The target is a plasmid stabilization protein from Nocardioidaceae. Its binding site is mostly helical, mixing hydrophobic and acidic side chains, and includes a short stretch of strand.

Target sequence: MTYQVVWADEALQSAEAYVDDDPIGLIQVFDTVDTLTETPRDVGAYAWGKDRYRLRVGRYRIIYVVEERRVTVAVIHLGRRSI

The binder is an antibody Fv, starting from: VH: QVQLVQSGAEVKKPGASVKVSCKASGYTFTYLIINWMRQAPGQGLEWMGWIDAGDGETTYADKFQGRVTFTLDTSISTAYMELSRLRSDDTAVYYCARGYRPLKNLNLYKWGQGTLVTVSS VL: DVVMTQSPLSLPVTLGQPASISCRSSQSLVNKKGYNLLHWYLQKPGQSPQLLIYLASNRAWGVPDRFSGSGSGTDFTLKISRVEAEDVGVYYCMQILQEPLTFGQGTKLEIK

Backbone model:
């Protein structure tokens, strides 16, 4: 079963803000999110309430929701630790 | 995995047009930028341009300006490339490749399977 | 247009031996943030191109660590530490600094 990925506007805006100074990190974020279409419960993710998951990709933290009825992974937050 | 699936091979006569489709799945279509490339038999790769699936903005490589048109059908998550006034040296495999708008051209690594277009008299 | 020049164009290699492919651009590919805007692709026989190395030196997802990229500015190198049978195909560098996006001519790697 292949899930569709959607991004909340706030999360997508965060990605746009990070890309200029850390393109490698953002490529890795998008690569990892792409894998969620086949494996929505990534082995590195942990549950946070009902169908919510937290996933770390390098210095980035991703919160996403698995919507089973819609066969959708919704990325609702993207944040970054300061160096 | 997010995929790009292209239409099947085509055989055309010189002077005709061809329209190749590229259906995207696994991502919201309107966040994509679709690039088009081609590869003549035994030759290297050539960039033809791109279309923004969100607003329909296009850029065409100068070589193809006036002969190529990129279009969209967002209801079926599909991009099209139409090449007109075909010549025998337009015989090639045509590829679509997707980028994510926030990444611009930084992740052009998801390519469709290719569509062979043969132009012969 | 940025001209990308690969060498060699034909690369016969003994199985298990190293391979090295050069790519040179007609102008610097470094952007204002110091990133080299160059990718390496492998096109295996009968397949579409697949990304090996992005931004000169970063391995793409799932690419074995025997592949490495290096270089800066106008001169770039792809190395394979130990060539395997599955590495056969045509290797392309591509610049993404400016439109039109341009590719090297390709390097055909084959087992001799």
């Amino acid at each position: 079963m292949t899930y569709q990925v959607v991004w909340a506007d706030e999360a997508l805006q965060s990605a746009e803000a990070y890309v200029d100074d850390d393109p490698i990190g953002l490529i890795q974020v998008f690569d990892t999110v792409d894998t969620l279409t086949e494996t929505p419960r990534d082995v590195g993710a942990y549950a946070w309430g009902k169908d919510r998951y937290r996933l770390r990709v390098g210095r980035y933290r991703i919160i996403y929701v698995v919507e089973e009825r819609r066969v959708t992974v919704a990325v609702i937050h993207l944040g970054r630790r300061s160096i | 995995q997010v995929q790009l699936v292209q239409s099947g091979a085509e055989v055309k006569k010189p002077g005709a047009s061809v329209k190749v489709s590229c259906k995207a799945s696994g991502y919201t279509f309107t966040y994509l930028i679709i690039n088009w490339m081609r590869q003549a038999p035994g030759q290297g790769l050539e960039w033809m341009g791109w279309i923004d699936a969100g607003d329909g903005e296009t850029t065409y490589a100068d070589k193809f300006q006036g002969r190529v048109t990129f279009t969209l059908d967002t209801s079926i998550s599909t991009a099209y490339m139409e090449l007109s006034r075909l010549r025998s040296d337009d015989t090639a495999v045509y590829y679509c490749a997707r980028g994510y708008r926030p990444l611009k051209n930084l992740n052009l690594y998801k390519w469709g399977q290719g569509t062979l277009v043969t132009v012969s008299s | 247009d940025v001209v990308m020049t690969q060498s060699p164009l034909s690369l016969p290699v003994t199985l298990g031996q190293p391979a090295s492919i050069s790519c040179r651009s007609s102008q610097s590919l470094v952007n204002k943030k110091g990133y080299n805007l160059l990718h390496w692709y492998l096109q295996k026989p009968g397949q579409s191109p697949q990304l090996l190395i992005y931004l000169a030196s970063n391995r793409a997802w799932g690419v074995p660590d025997r592949f490495s990229g290096s270089g800066s500015g106008t001169d770039f190198t792809l190395k394979i530490s130990r060539v395997e049978a599955e590495d056969v195909g045509v290797y392309y560098c591509m610049q993404i600094l400016q439109e039109p996006l341009t590719f090297g001519q390709g390097t055909k790697l084959e087992i001799k």

Binder residues carry H: for the heavy chain or L: for the light chain, and target residues have no prefix. Numbering runs sequentially along each chain, not by an antibody scheme. No experiment stands behind these structures or binding outcomes; all are computed predictions.

## Trial 1: H:Gly26 and L:Tyr35

Suppose H:glycine 26 to alanine and L:tyrosine 35 to leucine are introduced together. What happens to binding? It is predicted to weaken, so the starting design remains the running best.

H:Gly26 pairs its backbone with that of Val5. With alanine this hydrogen bond goes, and neighbouring H:Tyr27 lets go of Val5 and Trp7. L:Tyr35 hydrogen-bonds to the Asp21 backbone and rests against Pro23 and Ile24, whereas leucine only grazes Asp20. Either edit could account for the decline.

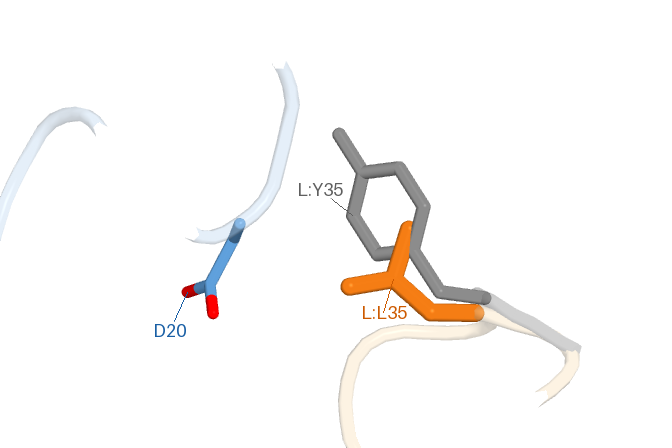
L:tyrosine 35 to leucine, with the old binder laid onto the new pose, the old side chain gray, the new one orange and the target's Asp20 blue. In every panel, a dashed line is a polar contact in that particular model; the discussion ignores those that don't recur across predictions.

## Trial 2: H:Thr28 and H:Arg98

Which direction does binding move with H:threonine 28 to tyrosine and H:arginine 98 to histidine? The prediction stays about flat, and neither edit is kept.

H:Tyr28 preserves the backbone pairing with Val5 and trades threonine's side-chain hydrogen bond for contact with Val6. H:His98 gives up the salt bridge to Asp34, but H:Lys110 forms one instead, which may compensate.

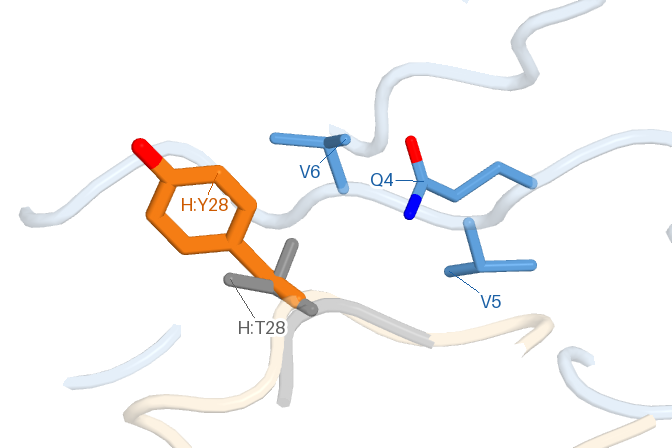
H:threonine 28 to tyrosine, beside the target's Gln4, Val5 and Val6.

## Trial 3: H:Leu108

Could you say whether H:leucine 108 to histidine is a favourable change? Yes, it is predicted to be favourable, and this design becomes the running best.

The leucine, in CDR-H3, has no lasting contact with the target. Histidine lies against Ile27 and hydrogen-bonds to Asp31, so its polar ring seems to suit a spot where hydrophobic and acidic residues meet. H:Leu106 also reaches Val19, and H:Gln1 gains a backbone hydrogen bond with Asp34.

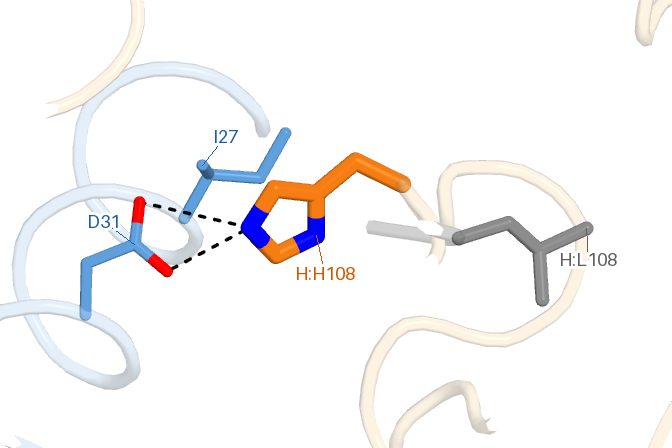
H:leucine 108 to histidine, with the target's Ile27 and Asp31.

## Trial 4: H:Tyr31

Does H:tyrosine 31 to aspartate improve binding to the target? Yes, predicted binding improves, and the edit joins H:His108 in the running best.

The tyrosine covers Val6, Trp7 and Leu12 and hydrogen-bonds to the Trp7 backbone. Aspartate retains only Leu12, and backbone hydrogen bonds from H:Gln1 to Asp34 and H:Gly26 to Gln4 also disappear. The contacts do not explain this gain.

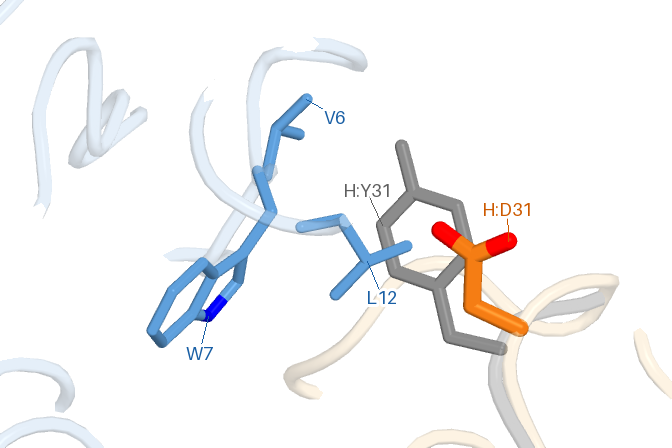
H:tyrosine 31 to aspartate, near the target's Val6, Trp7 and Leu12.

## Trial 5: L:Lys33

Suppose L:lysine 33 to phenylalanine is introduced. What happens to binding? It is expected to weaken, and the edit is dropped.

Both side chains sit against Asp20, so contacts alone show no cause. Plausibly, a positive lysine suits this acidic neighbour better than a nonpolar ring does.

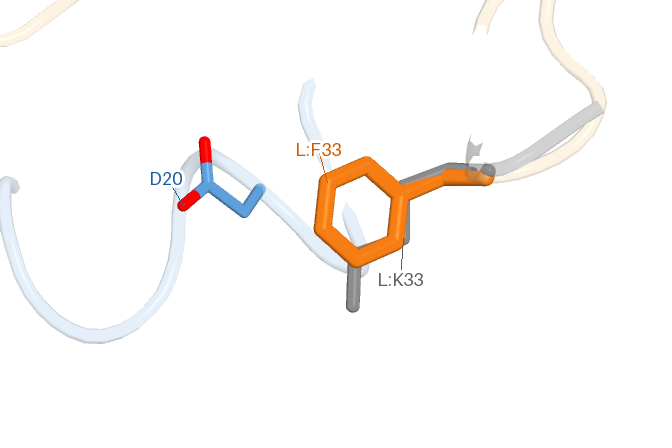
L:lysine 33 to phenylalanine, next to the target's Asp20.

## Trial 6: H:Tyr100

Which direction does binding move with H:tyrosine 100 to arginine? Downward in the prediction, so tyrosine stays.

Arginine keeps tyrosine's contact with Phe30 and adds salt bridges to Asp31 and Asp34. However, H:His108 stops packing against Asp31, H:Pro102 leaves Glu16, and H:Val2 loses a backbone hydrogen bond to Asp34. An aromatic ring may be the better partner for Phe30, and new charge pairs need not repay the cost of shedding water and disturbing neighbours.

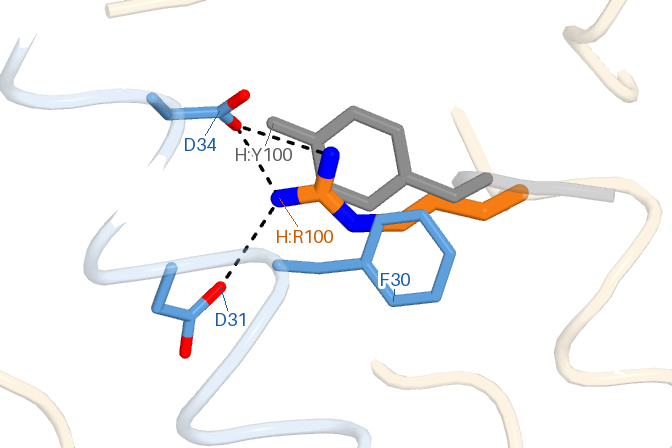
H:tyrosine 100 to arginine, with the target's Phe30, Asp31 and Asp34.

## Trial 7: H:Arg98 and L:Tyr54

Is H:arginine 98 to tyrosine, together with L:tyrosine 54 to leucine, a favourable change? No, it is predicted to be strongly unfavourable, and both edits are discarded.

H:Arg98 only brushes Asp34 in the running best, and tyrosine finds no stable partner. L:Leu54 still meets Ile24 and Ile27, but L:Tyr35 loses Ile24 and L:Trp61 loses Thr35. New salt bridges from H:Lys110 to Asp31 and Asp34 do not rescue the design. This trial alone cannot divide the loss between the edits.

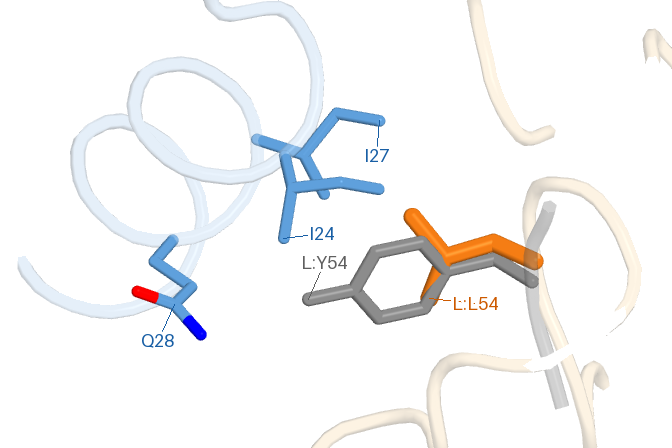
L:tyrosine 54 to leucine, near the target's Ile24, Ile27 and Gln28.

## Trial 8: L:Tyr35

Does L:tyrosine 35 to histidine improve binding? No, it makes predicted binding much worse, and the running best is unchanged.

Histidine holds on to Pro23 but loses Ile24 and the hydrogen bond to the Asp21 backbone. The shorter side chain probably cannot span the site as tyrosine does, with its ring on hydrophobic residues and its hydroxyl reaching the backbone.

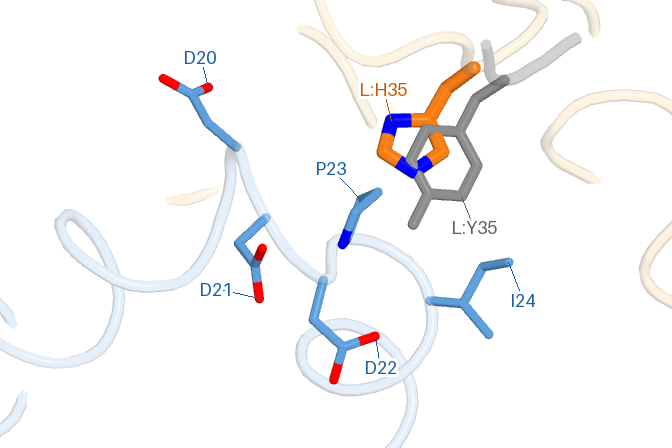
L:tyrosine 35 to histidine, alongside the target's Asp20 through Ile24.

## Trial 9: L:Tyr54

Suppose L:tyrosine 54 to leucine is introduced alone. What happens? Modelled binding weakens, so the edit is set aside.

This framework tyrosine spans Ile24 and Ile27, while leucine here reaches only Ile27. L:Leu55 picks up Ile24, but H:His108 loses its packing against Asp31. A broad ring appears to cover this patch better. The drop is smaller than in trial 7, suggesting that H:Tyr98 adds to the harm there.

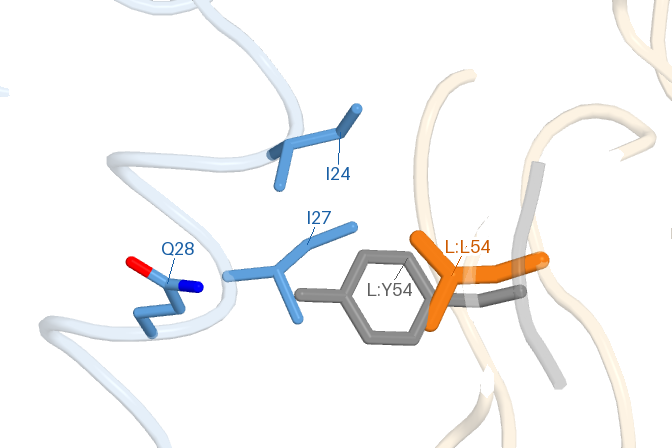
L:tyrosine 54 to leucine, with the target's Ile24, Ile27 and Gln28.

## Trial 10: H:Arg101

Which direction does binding move with H:arginine 101 to histidine? Sharply downward, by prediction, so arginine is retained.

Either residue makes only glancing contact with Glu16. Elsewhere, L:Lys33 leaves Asp20 and H:Lys110 gains a salt bridge to Asp34. These shifts do not explain so large a loss. Arginine may offer longer-range attraction to the acidic surface or help shape CDR-H3.

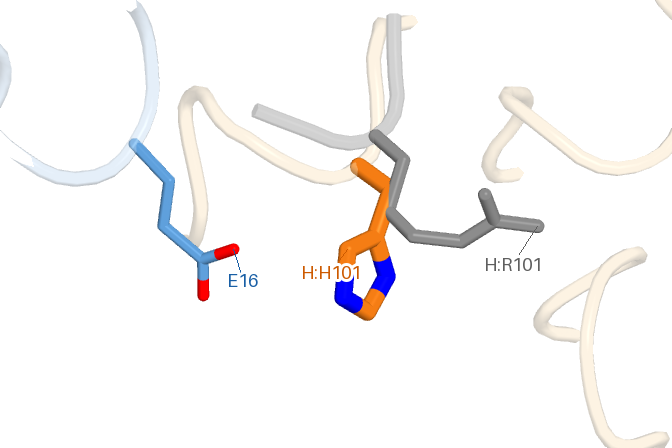
H:arginine 101 to histidine, near the target's Glu16.

## Trial 11: H:His108

Could you say whether H:histidine 108 to lysine is favourable for binding? No, it is computed to be unfavourable, and histidine stays.

Lysine still touches Ile27 and replaces histidine's hydrogen bond and packing at Asp31 with a salt bridge. Meanwhile H:Leu103 loses Ile27, L:Tyr54 loses Ile24 and L:Trp61 loses Thr35. Since histidine also outperforms leucine, a compact polar ring seems to matter more here than charge or hydrophobicity alone.

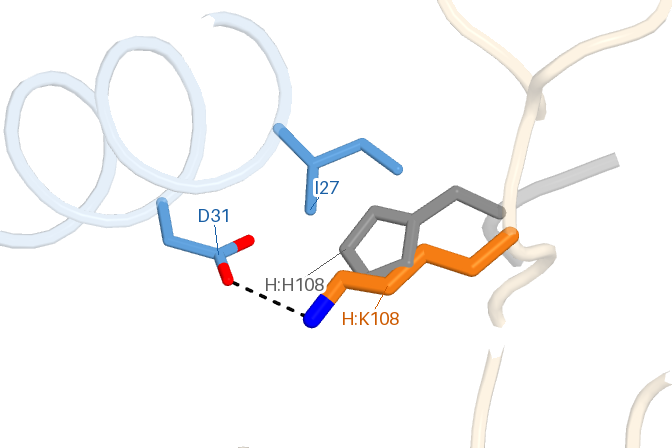
H:histidine 108 to lysine, beside the target's Ile27 and Asp31.

## Trial 12: H:Pro102 and H:Asn107

Does H:proline 102 to valine, with H:asparagine 107 to arginine, improve binding? Yes, in the prediction it does, and both edits enter the running best.

Valine keeps proline's contacts with Ala15, Glu16 and Phe30 but not Leu12. Neither H:Asn107 nor H:Arg107 engages the target steadily. H:Leu103 shifts from Leu26 to Val19, and L:Lys33 leaves Asp20. The contacts offer no clear explanation. A freer loop backbone or added positive charge could help, but neither edit can be credited alone.

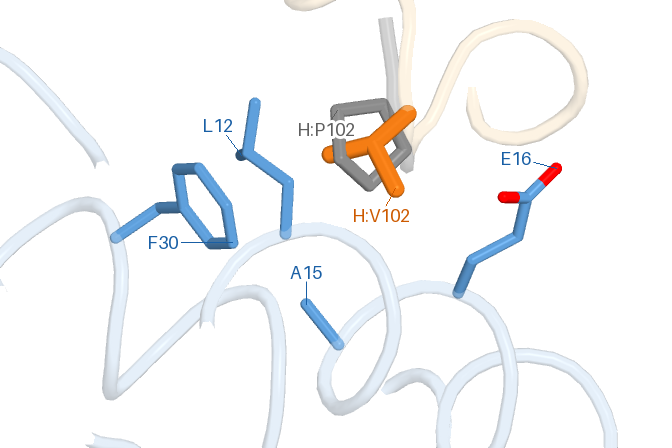
H:proline 102 to valine, among the target's Leu12, Ala15, Glu16 and Phe30.

## Trial 13: H:Leu103 and L:Tyr35

Suppose H:leucine 103 to phenylalanine and L:tyrosine 35 to phenylalanine are introduced. What happens to binding? It is predicted to weaken, and neither edit is carried forward.

H:Phe103 adds Leu26 and Ile27 to leucine's contacts with Val19 and Phe30, but H:Leu106 loses Val19 and Ile27, perhaps through crowding. L:Phe35 still covers Pro23 and Ile24 but has no hydroxyl to bond with Asp21. That loss is a plausible cause, though the paired edits leave it unproven.

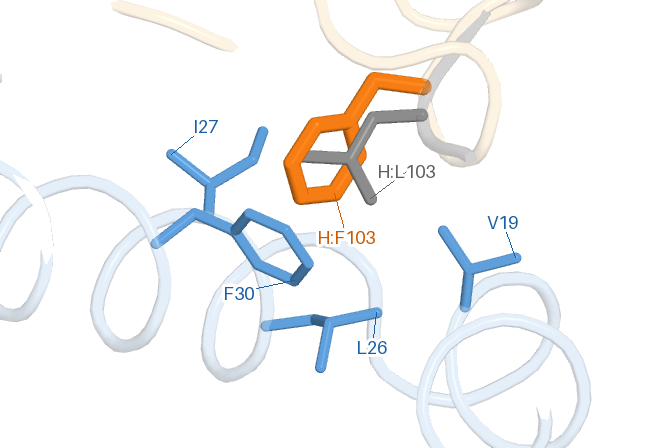
H:leucine 103 to phenylalanine, with the target's Val19, Leu26, Ile27 and Phe30.

## Trial 14: H:Arg98 and L:Tyr35

Which direction does binding move with H:arginine 98 to threonine and L:tyrosine 35 to methionine? Predicted binding falls steeply, and the running best stands.

Threonine forfeits the salt bridge to Asp34. Methionine keeps Pro23 but loses Ile24 and the Asp21 hydrogen bond. H:Leu103 and H:Leu106 both leave Val19, and the latter also leaves Pro23. H:Arg107 now meets Ile27 and forms a salt bridge with Asp31, apparently too little to offset the combined losses.

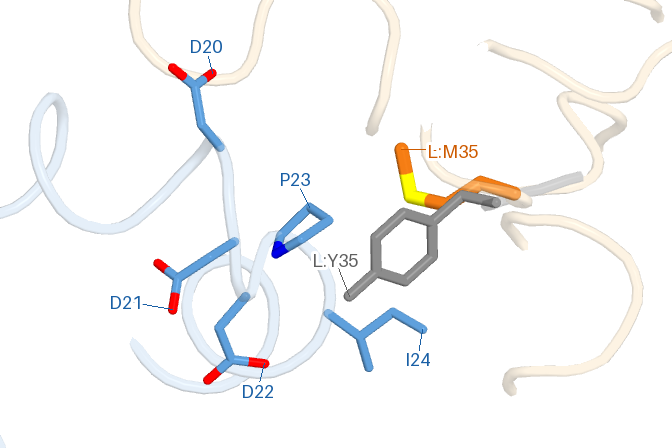
L:tyrosine 35 to methionine, alongside the target's Asp20 through Ile24.

## Trial 15: H:Leu106

Is H:leucine 106 to phenylalanine a favourable change for binding? It is predicted to be roughly neutral, so leucine stays.

Leucine lies across Val19, Pro23 and Ile27. Phenylalanine keeps Val19 and Pro23 and exchanges Ile27 for Asp20, while H:Leu103 loses Val19. The larger side chain seems to redistribute contact without improving the fit.

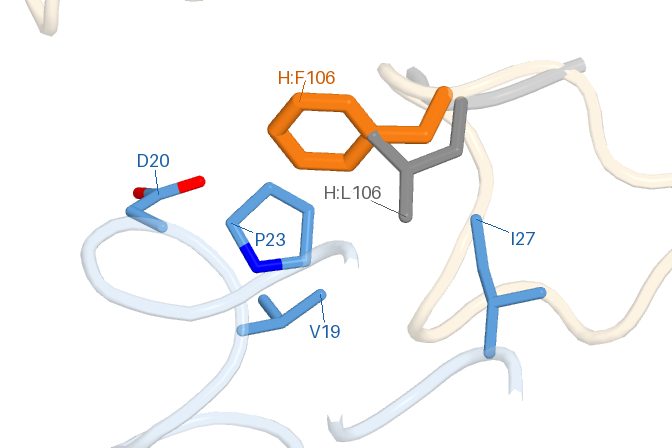
H:leucine 106 to phenylalanine, near the target's Val19, Asp20, Pro23 and Ile27.

## Trial 16: H:Tyr100 and H:Leu106

Does H:tyrosine 100 to arginine, with H:leucine 106 to asparagine, improve binding? No, the pair makes computed binding worse and is not kept.

Arginine retains Phe30 and forms a salt bridge with Asp34, but H:His108 again loses its packing against Asp31. Polar asparagine keeps Pro23 and gives up hydrophobic Val19 and Ile27. Because the arginine edit is unfavourable alone in trial 6, asparagine's share is uncertain.

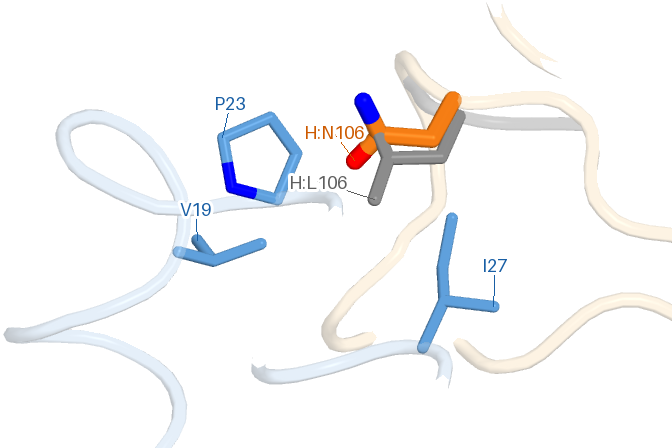
H:leucine 106 to asparagine, with the target's Val19, Pro23 and Ile27.

## Trial 17: H:Tyr27

Suppose H:tyrosine 27 to asparagine is introduced. What happens to binding? Little change is predicted, and the edit is not adopted.

Tyrosine rests on Val5 and Trp7, with a hydrogen bond from its backbone to Gln4. Asparagine merely skims Gln4, Val5 and Asp34. The contacts would suggest a loss, so this ring may contribute less than it appears to.

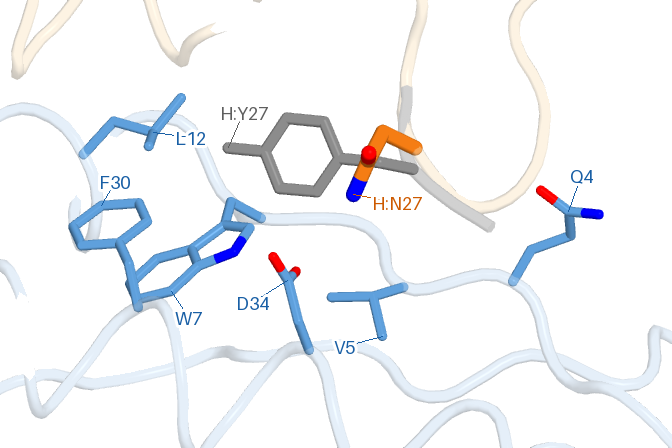
H:tyrosine 27 to asparagine, with target residues including Gln4, Val5, Trp7 and Asp34.

## Trial 18: H:Tyr100

Which direction does binding move with H:tyrosine 100 to tryptophan? It stays about level in the prediction, and tyrosine remains.

Tryptophan preserves the contact with Phe30 and also reaches Trp7. Taken with the arginine results, this suggests that the position prefers an aromatic ring but gains little from a larger one.

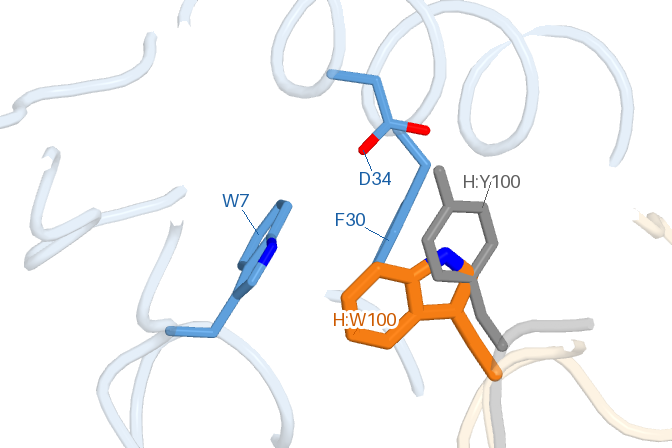
H:tyrosine 100 to tryptophan, beside the target's Trp7, Phe30 and Asp34.

## The overall best

The overall best is the design from trial 12. It carries H:tyrosine 31 to aspartate, H:proline 102 to valine, H:asparagine 107 to arginine and H:leucine 108 to histidine. Its predicted binding is far better than that of the start, and its interface is modelled with confidence.

Final sequence: VH: QVQLVQSGAEVKKPGASVKVSCKASGYTFTDLIINWMRQAPGQGLEWMGWIDAGDGETTYADKFQGRVTFTLDTSISTAYMELSRLRSDDTAVYYCARGYRVLKNLRHYKWGQGTLVTVSS VL: DVVMTQSPLSLPVTLGQPASISCRSSQSLVNKKGYNLLHWYLQKPGQSPQLLIYLASNRAWGVPDRFSGSGSGTDFTLKISRVEAEDVGVYYCMQILQEPLTFGQGTKLEIK

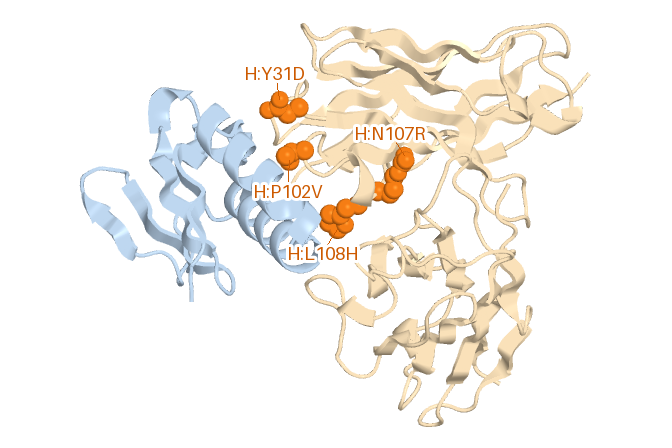
The whole final complex, with the target pale blue, the binder pale orange and side chains that differ from the start as orange spheres.

## What this target wants

The predictions favour a CDR-H3 that covers the helical surface with hydrophobic side chains: an aromatic at H:100 against Phe30, H:Val102 by Ala15, and H:Leu103 and H:Leu106 across Val19, Pro23, Ile27 and Phe30. Where Ile27 meets Asp31, they favour the polar ring of H:His108. In the light chain they favour L:Tyr35, for its packing and its bond to the Asp21 backbone, and L:Tyr54 over Ile24 and Ile27.

CDR-H1 holds the strand at Val5 largely through backbone bonds, tolerates asparagine at H:27 and does better with aspartate than tyrosine at H:31. H:Arg101 and L:Lys33 are worth keeping despite sparse contacts. The case for H:Arg98 at Asp34 is less certain, and H:Val102 and H:Arg107 are supported only as a pair.

The predictions argue against replacing either light-chain tyrosine, and against trading the rings at H:100 or H:108 for flexible positive side chains, even when salt bridges result.